Mutating a minibinder against a Vibrionaceae ribosomal-protein-alanine N-acetyltransferase

The target is ribosomal-protein-alanine N-acetyltransferase from Vibrionaceae. The site combines the edge of its N-terminal strand with an adjacent helix and nearby strands, and the binder is a 63-residue miniprotein.

Target sequence: MQINLRKATESDMDFLFELRDLTMRKYLEQVGMPTSRENYEARIRYQFDCAQIIEFSGKRIGLLKATYSPEENIWKLVQIQIHPDYQGRGIGERIIKNLLGVVKETNATVQLSVIKSNPAQQLYSKLGFIRADELEQEFIMICKP

Starting binder: MKKKQDILLRIKEMDDGFFALIRYDDGKITMFNLYSTKENAEEARKELKRELEAEGEYNVYEE

The two are predicted to dock like this:
């Protein structure tokens, strides 16, 4: 498995639009969250400086967006998306496990939100995340590695 | 003369055999990258160090 992360750039925007539509549209629609191009762009550009392209053997296959908030000592796993052709291979799980392993050196909490209809909750629970809060359309989950 | 911020760029071999490139700003982790080979992690660190040093605001260290 040849996985590398690299910083996302403006040249990745078309890929990121397609990736979000392929990985998130179903779940967004199920809970009534917006799916317009304008809303996709706003979510993709949110904290874009922390966005990384997941590459498999030189091919773009996903997005990792994770950021550290020093005021709260929290790492936020803002987005992790794997192209459908590469799902089911443990790639996302492996990346999250490594993030948890790196963060373990600190007293930081790792936090994410997940749409209530998204089955990724099962993966996050397996990795040690627990529900910490509930919003209208999402759960907030945390892990203290 | 302005005080430069200290940046540490560490490469850590992870339990699964991948290599993490970790950025520390003043002792706090601020960036995480992951590579399947040490060679790719080392090349990425070299590139990042060069970019940070070119900005002129950082003292960049490696581990």
């Amino acid at each position: 498995m040849q996985i590398n992360l690299r910083k996302a750039t403006e040249s990745d925007m078309d890929f990121l639009f397609e990736l979000r539509d392929l990985t998130m549209r179903k779940y967004l629609e199920q809970v009534g969250m917006p799916t317009s191009r304008e809303n996709y762009e706003a979510r993709i550009r949110y904290q874009f400086d922390c966005a990384q392209i997941i590459e498999f053997s030189g091919k773009r296959i996903g997005l990792l967006k994770a950021t550290y908030s020093p005021e709260e000592n929290i790492w936020k796993l803002v987005q992790i998306q794997i192209h459908p052709d590469y799902q089911g291979r443990g790639i996302g799980e492996r990346i999250i496990k490594n993030l948890l392993g790196v963060v373990k050196e600190t007293n930081a909490t790792v936090q994410l939100s997940v749409i209530k209809s998204n089955p990724a909750q099962q993966l996050y629970s397996k990795l040690g995340f627990i529900r910490a809060d509930e919003l209208e359309q999402e759960f907030i989950m945390i892990c203290k590695p | 003369m302005k005080k430069k911020q200290d940046i540490l760029l560490r490469i850590k071999e992870m339990d699964d055999g991948f290599f993490a490139l970790i950025r520390y700003d003043d002792g706090k982790i601020t960036m995480f990258n992951l590579y399947s080979t040490k060679e790719n992690a080392e090349e990425a660190r070299k590139e990042l160090k060069r970019e940070l040093e070119a900005e002129g605001e950082y003292n960049v260290y490696e581990e």

The binder's third strand pairs with the target around Ile3 and Leu5, while its sheet covers the target helix running from Arg94 to Thr106. All the structures here, and every gain, loss or tie, are computed rather than measured. Each mutant is compared with the parent sequence, meaning the best design so far. Mutations are always in the binder.

Asp16→Ala is predicted to bind much more weakly. In the parent sequence, this loop aspartate forms a salt bridge with target Arg94 and hydrogen bonds to target Asn98. Alanine's methyl group can do neither, and the mutant has no reliable modelled position on the target. That suggests these polar contacts anchor the loop.

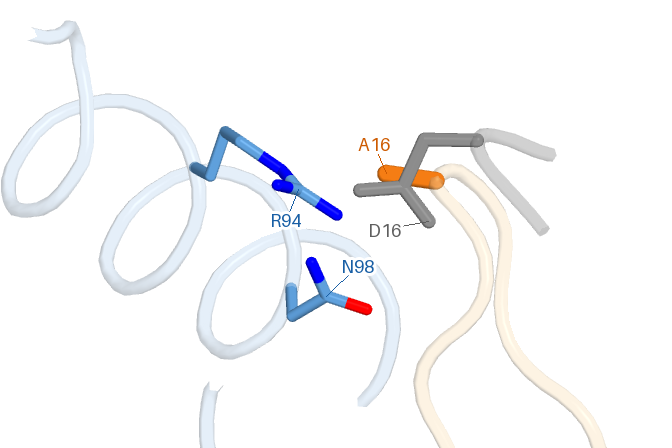
Asp16→Ala beside target Arg94 and Asn98, with the old side chain in gray, the new one in orange and target residues in blue. Throughout, dashed lines are the polar contacts of just the one model drawn; some don't hold up in repeat predictions, and the text doesn't count them.

Ala20→Phe with Phe32→Leu gives a far poorer predicted binder. Ala20, on the second strand, only grazes target Val102, whereas Phe32, on the third, nestles among target Leu64, Asn98, Leu99 and Val102. The mutant cannot be placed with confidence. Crowding at position 20 or an underfilled hollow at 32 could be responsible.

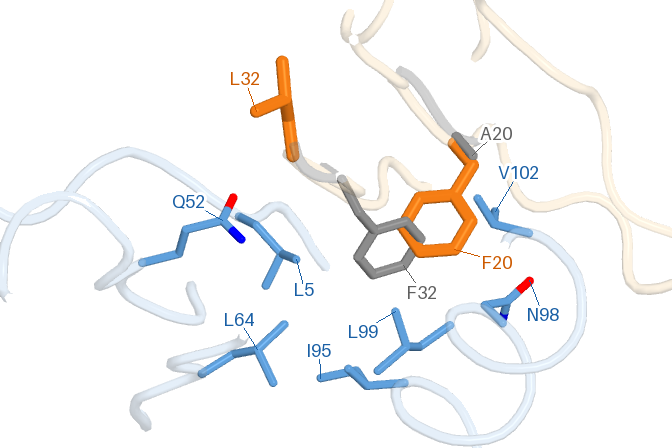
Phe32→Leu and Ala20→Phe laid onto the parent's pose, near target Leu64, Asn98, Leu99 and Val102.

Arg10→Lys with Ile29→Val is predicted to stabilize the complex. On the third strand, the smaller valine keeps isoleucine's contacts with target Trp75, Val102 and Thr106 and adds a backbone hydrogen bond to Trp75, perhaps by letting the strand settle closer. Lys10, on the first strand, gives up arginine's salt bridge to target Glu105, and binder Asp16 loses its backbone bond to Arg94. Neither mutation can be credited alone, and both enter the parent sequence.

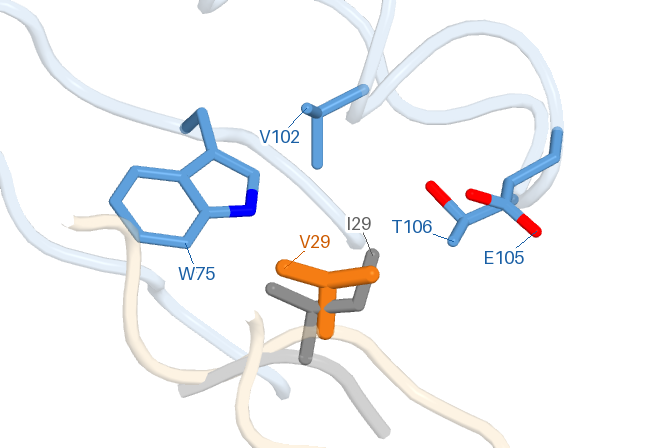
Ile29→Val among target Trp75, Val102, Glu105 and Thr106.

Lys28→Thr with Leu34→Ile is expected to be a much weaker binder. Both lie on the third strand. Thr28 still touches target Tyr68, and Ile34 still touches target Leu5, Ile95 and Asn98, but the backbone bond from position 34 to Leu5 disappears, as does binder Val29's to Trp75. Isoleucine branches close to the backbone, which may disturb the strand pairing, though the threonine could contribute too.

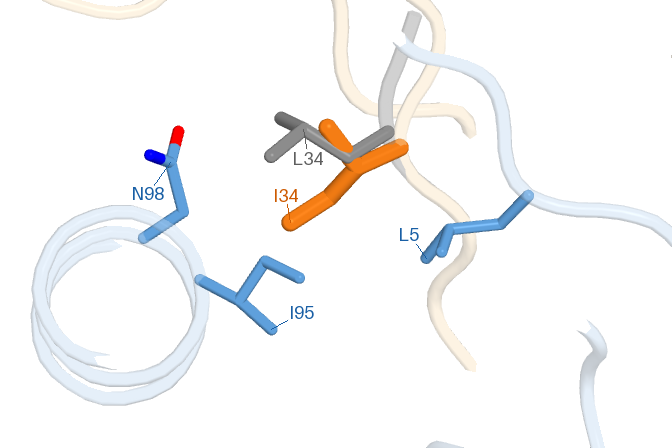
Leu34→Ile against target Leu5, Ile95 and Asn98.

Lys28→Tyr with Met31→Phe is a poorer predicted binder. Tyr28 keeps the contact with target Tyr68 and reaches Asn73 as well, while Phe31, like the methionine, merely brushes target Trp75. Binder Phe32 loses touch with Asn98, but Asp16 recovers its backbone bond to Arg94, so the contacts offer no clear explanation.

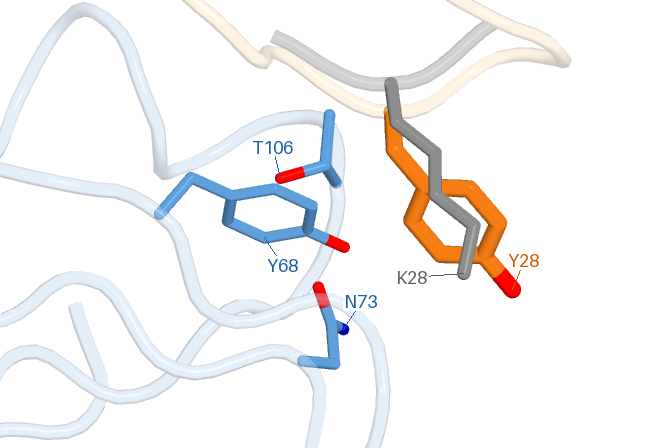
Lys28→Tyr near target Tyr68, Asn73 and Thr106.

Asp16→Leu with Leu34→Glu is predicted to destabilize the complex severely, and no dependable pose emerges. Leucine removes the charge facing target Arg94, while glutamate puts a charge where Leu34 rests against the target's hydrophobic Leu5 and Ile95. Either mismatch might be enough.

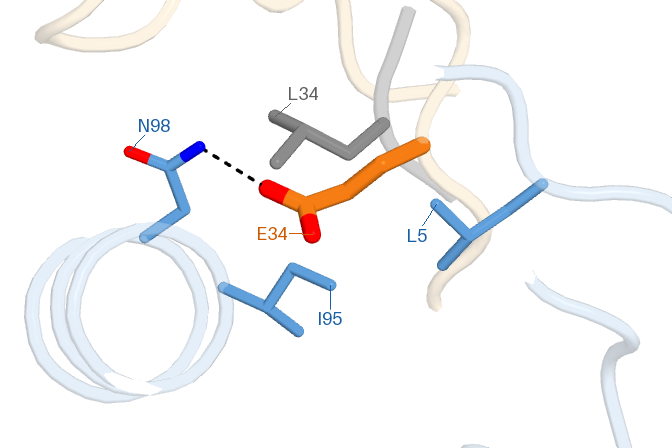
Leu34→Glu beside target Leu5, Ile95 and Asn98.

Lys28→Arg with Phe32→Leu is predicted to bind far more weakly, again without a trustworthy pose. Arginine preserves the positive charge next to target Tyr68, but leucine removes the ring from the hollow by Leu64 and Leu99. Both mutants containing Leu32 have fared badly, which makes it the likelier cause.

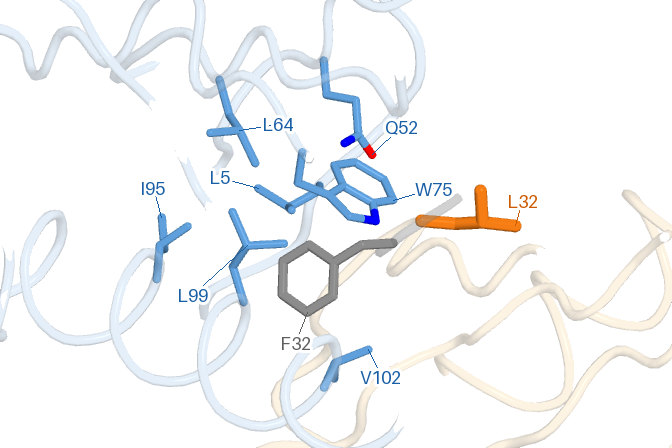
Phe32→Leu laid onto the parent's pose, among target Leu64, Trp75, Ile95, Leu99 and Val102.

Ser36→Thr on its own makes a much poorer predicted binder. In the parent sequence, this serine just past the third strand touches target Gln2 and hydrogen bonds to the backbone of Ile3, through both its own backbone and its side chain. Threonine still touches Ile3 but loses those bonds. Its extra methyl group apparently does not fit so near the target's strand.

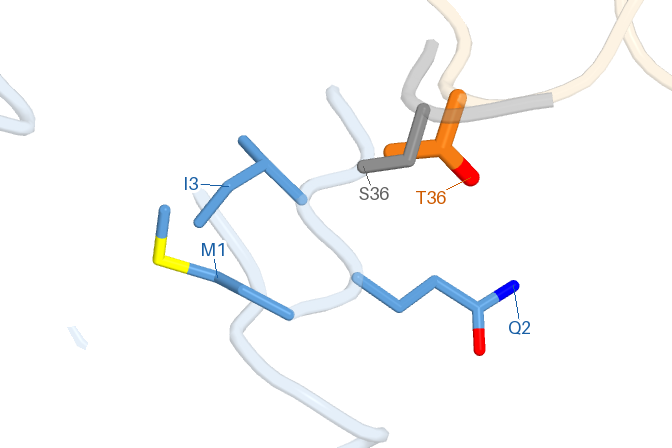
Ser36→Thr next to target Met1, Gln2 and Ile3.

With Phe32→Ile, the expected result is a much weaker binder. Isoleucine keeps target Leu99 and Val102 and picks up Trp75, but loses Leu64, Asn98 and the backbone bond to Gln52. This mutation isolates the position, and it suggests that hydrophobicity is not enough: the hollow seems to need the reach and flat shape of a phenyl ring.

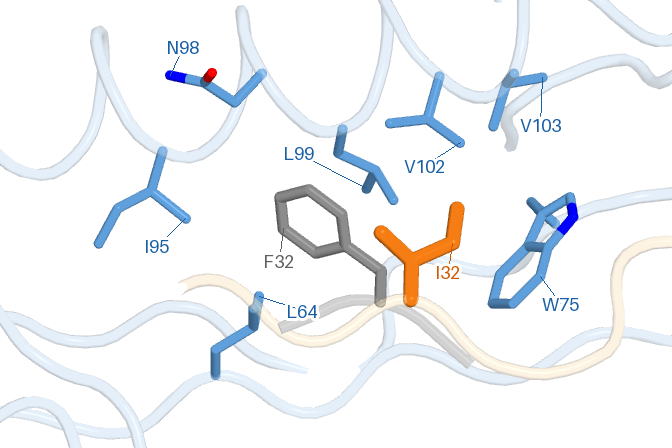
Phe32→Ile among target Leu64, Trp75, Asn98, Leu99 and Val102.

Ile22→Tyr with Thr30→Glu is predicted to destabilize the complex greatly. In the parent sequence, Ile22 on the second strand lies against target Val102, and Thr30 on the third against Tyr68. The mutant's placement is too uncertain to read contacts from, so the bulkier ring, the new charge or both may be at fault.

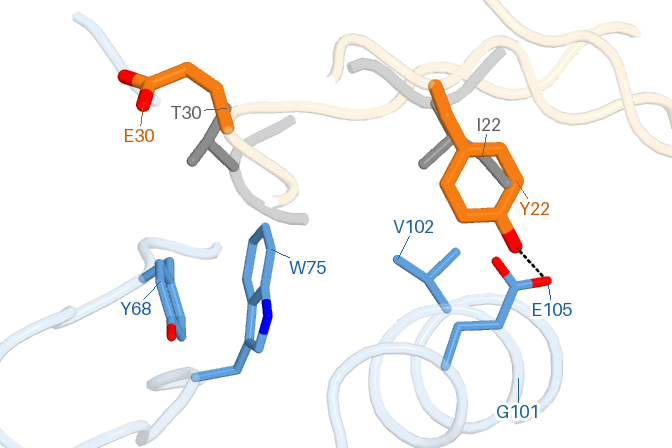
Ile22→Tyr and Thr30→Glu near target Tyr68, Trp75, Val102 and Glu105.

For Asp16→Glu with Ala20→Glu, predicted binding is far weaker, with no settled pose. Glu16 keeps the negative charge, but its extra length may spoil the fit to target Arg94 and Asn98. Glu20 also brings a charge close to the hydrophobic target Val102, so this is not a clean test of length.

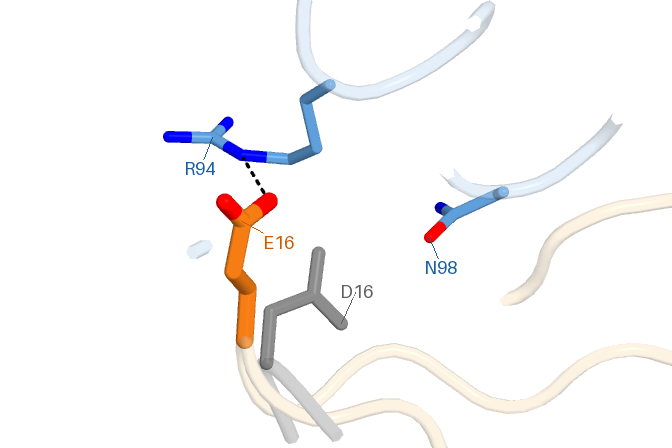
Asp16→Glu facing target Arg94 and Asn98.

Phe18→Leu with Lys28→Arg is predicted to bind more tightly. Leu18, on the second strand, lets go of target Met1 but stays against Ile3 and Arg94. Arg28 adds a hydrogen bond to target Tyr68, plausibly through its longer reach. Elsewhere, binder Asp16 regains its backbone bond to Arg94 and Ser36 bonds to target Asn4, although the Phe32 contact with Leu64 and the Tyr35 contact with Asn4 lapse. Both mutations are carried forward with shared credit, and the result further implicates Leu32 in the earlier Arg28 mutant.

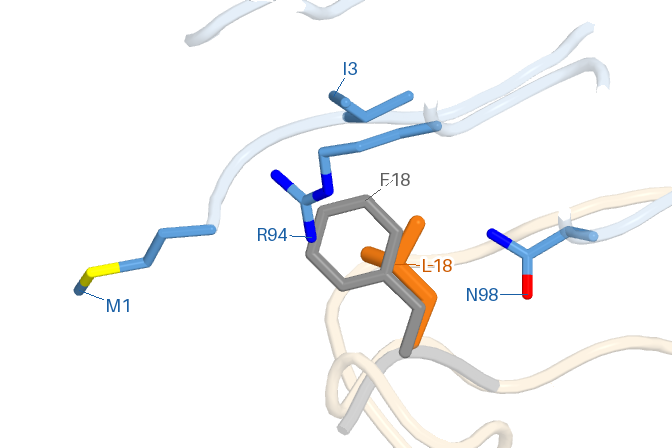
Phe18→Leu beside target Met1, Ile3, Arg94 and Asn98.

Lys12→Ala with Tyr35→Thr leaves predicted binding about the same. Alanine drops the first strand's salt bridge to target Glu105, and threonine, like the tyrosine by this stage, only skims the target's N-terminal strand. Both side chains look dispensable, although a new bond from binder Asn33 to the Leu5 backbone and shifts around Phe32 may offset a loss. The parent sequence stays as it is.

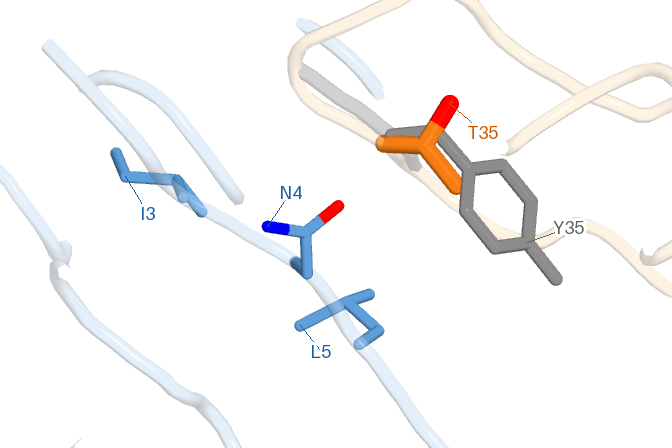
Tyr35→Thr alongside target Ile3, Asn4 and Leu5.

Asn33→Ser is a better predicted binder and becomes the parent sequence. Serine keeps this third-strand position's hydrogen bond to target Gln52 with a shorter side chain. Binder Phe32 regains Leu64, and Asn40, in the binder's helix, bonds to target Asn4. The smaller residue probably lets its surroundings seat more snugly.

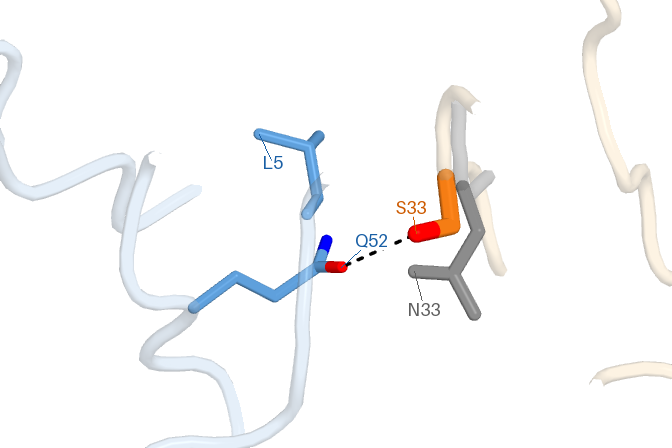
Asn33→Ser near target Leu5 and Gln52.

Val29→Leu with Phe32→Glu is expected to be a far weaker binder, and it finds no convincing pose. Leucine enlarges a side chain already in contact with target Trp75, Val102 and Thr106. Glutamate would bury a charge in the hollow beside Leu64 and Leu99, which is probably the greater problem.

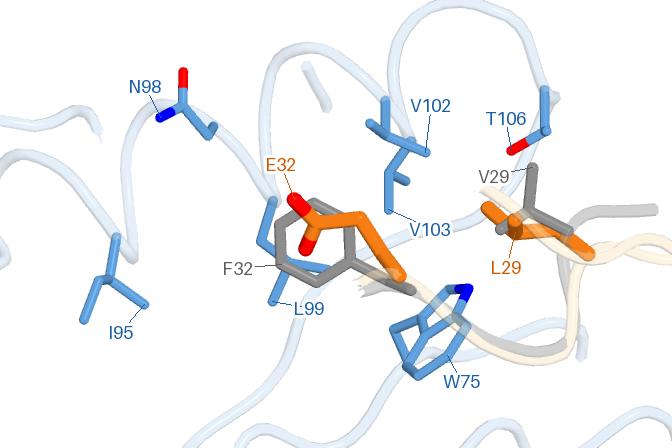
Phe32→Glu and Val29→Leu among target Trp75, Leu99, Val102 and Thr106.

Asp16→Asn with Phe32→His is predicted to bind much more weakly, and its position on the target is unresolved. Asparagine keeps aspartate's shape but cannot form the salt bridge to target Arg94. Histidine keeps a flat ring, but a smaller, more polar one for the hollow by Leu99. Similar shapes evidently do not suffice, though the two effects cannot be separated.

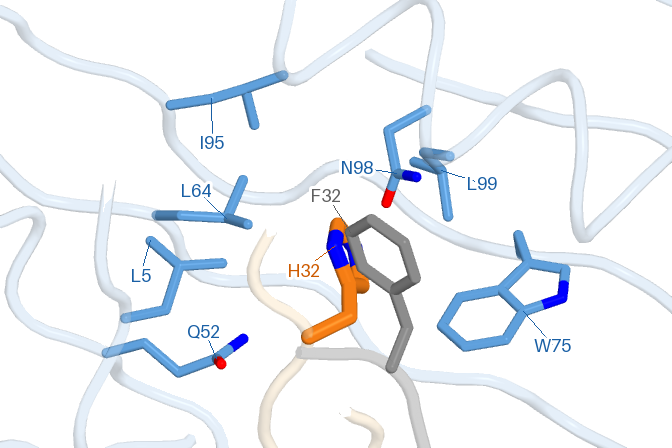
Phe32→His among target Gln52, Leu64, Trp75, Asn98 and Leu99.

Met31→His makes essentially no difference to predicted binding and is not kept. Methionine only grazes target Trp75, and histidine makes similarly light contact with Trp75 and Gln52. This third-strand side chain seems peripheral to the interface.

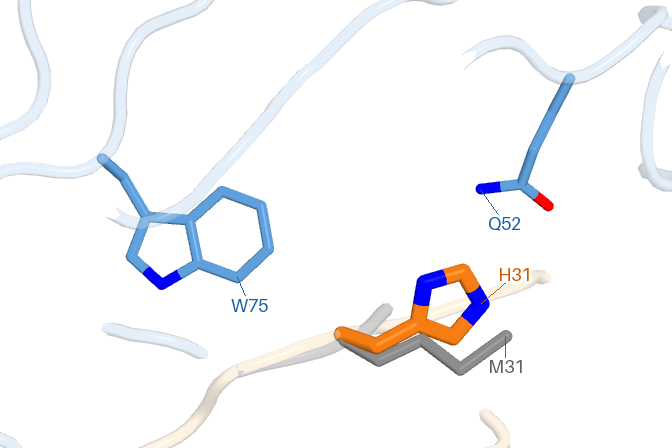
Met31→His near target Gln52 and Trp75.

The best design overall is the Asn33→Ser mutant, which also carries Arg10→Lys, Phe18→Leu, Lys28→Arg and Ile29→Val. It is predicted to bind much more tightly than the starting binder, with a confidently modelled interface.

Final binder: MKKKQDILLKIKEMDDGLFALIRYDDGRVTMFSLYSTKENAEEARKELKRELEAEGEYNVYEE

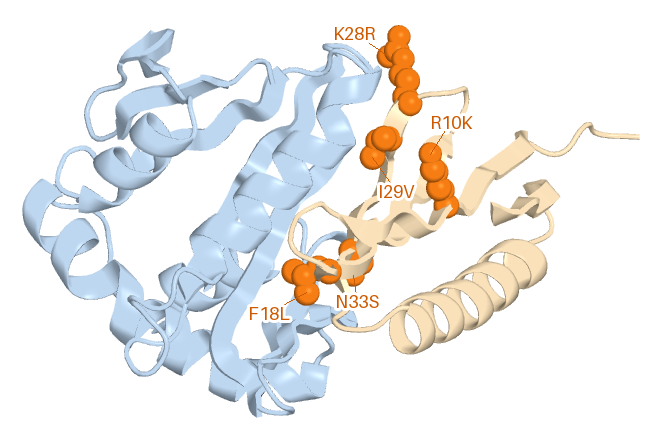
The whole final complex, with the target in pale blue, the binder in pale orange and side chains that differ from the start as orange spheres.

The predictions favor a binder with Phe32 filling the target's hollow of Leu64, Asn98, Leu99 and Val102, and with Asp16 offering a short, negatively charged side chain to Arg94 and Asn98. They also favor intact backbone pairing with target Ile3 and Leu5, supported by the hydrophobic Leu34 and the small Ser36. Around that core, they prefer a small hydrogen-bonding Ser33 facing Gln52 and, on evidence from paired mutations, a compact Val29 against Trp75, Leu18 against Ile3, and Arg28 reaching Tyr68.

Binder positions 31 and 35 appear more forgiving, and the individual salt bridges to target Glu105 seem optional. The changes to avoid are replacing Asp16 or Phe32 and adding a branch near the backbone at position 36. Less certainly, the predictions also disfavor such branching or a charge at 34, and extra bulk or charge at 20, 22 and 30, where the binder's sheet lies near target Val102 and Tyr68.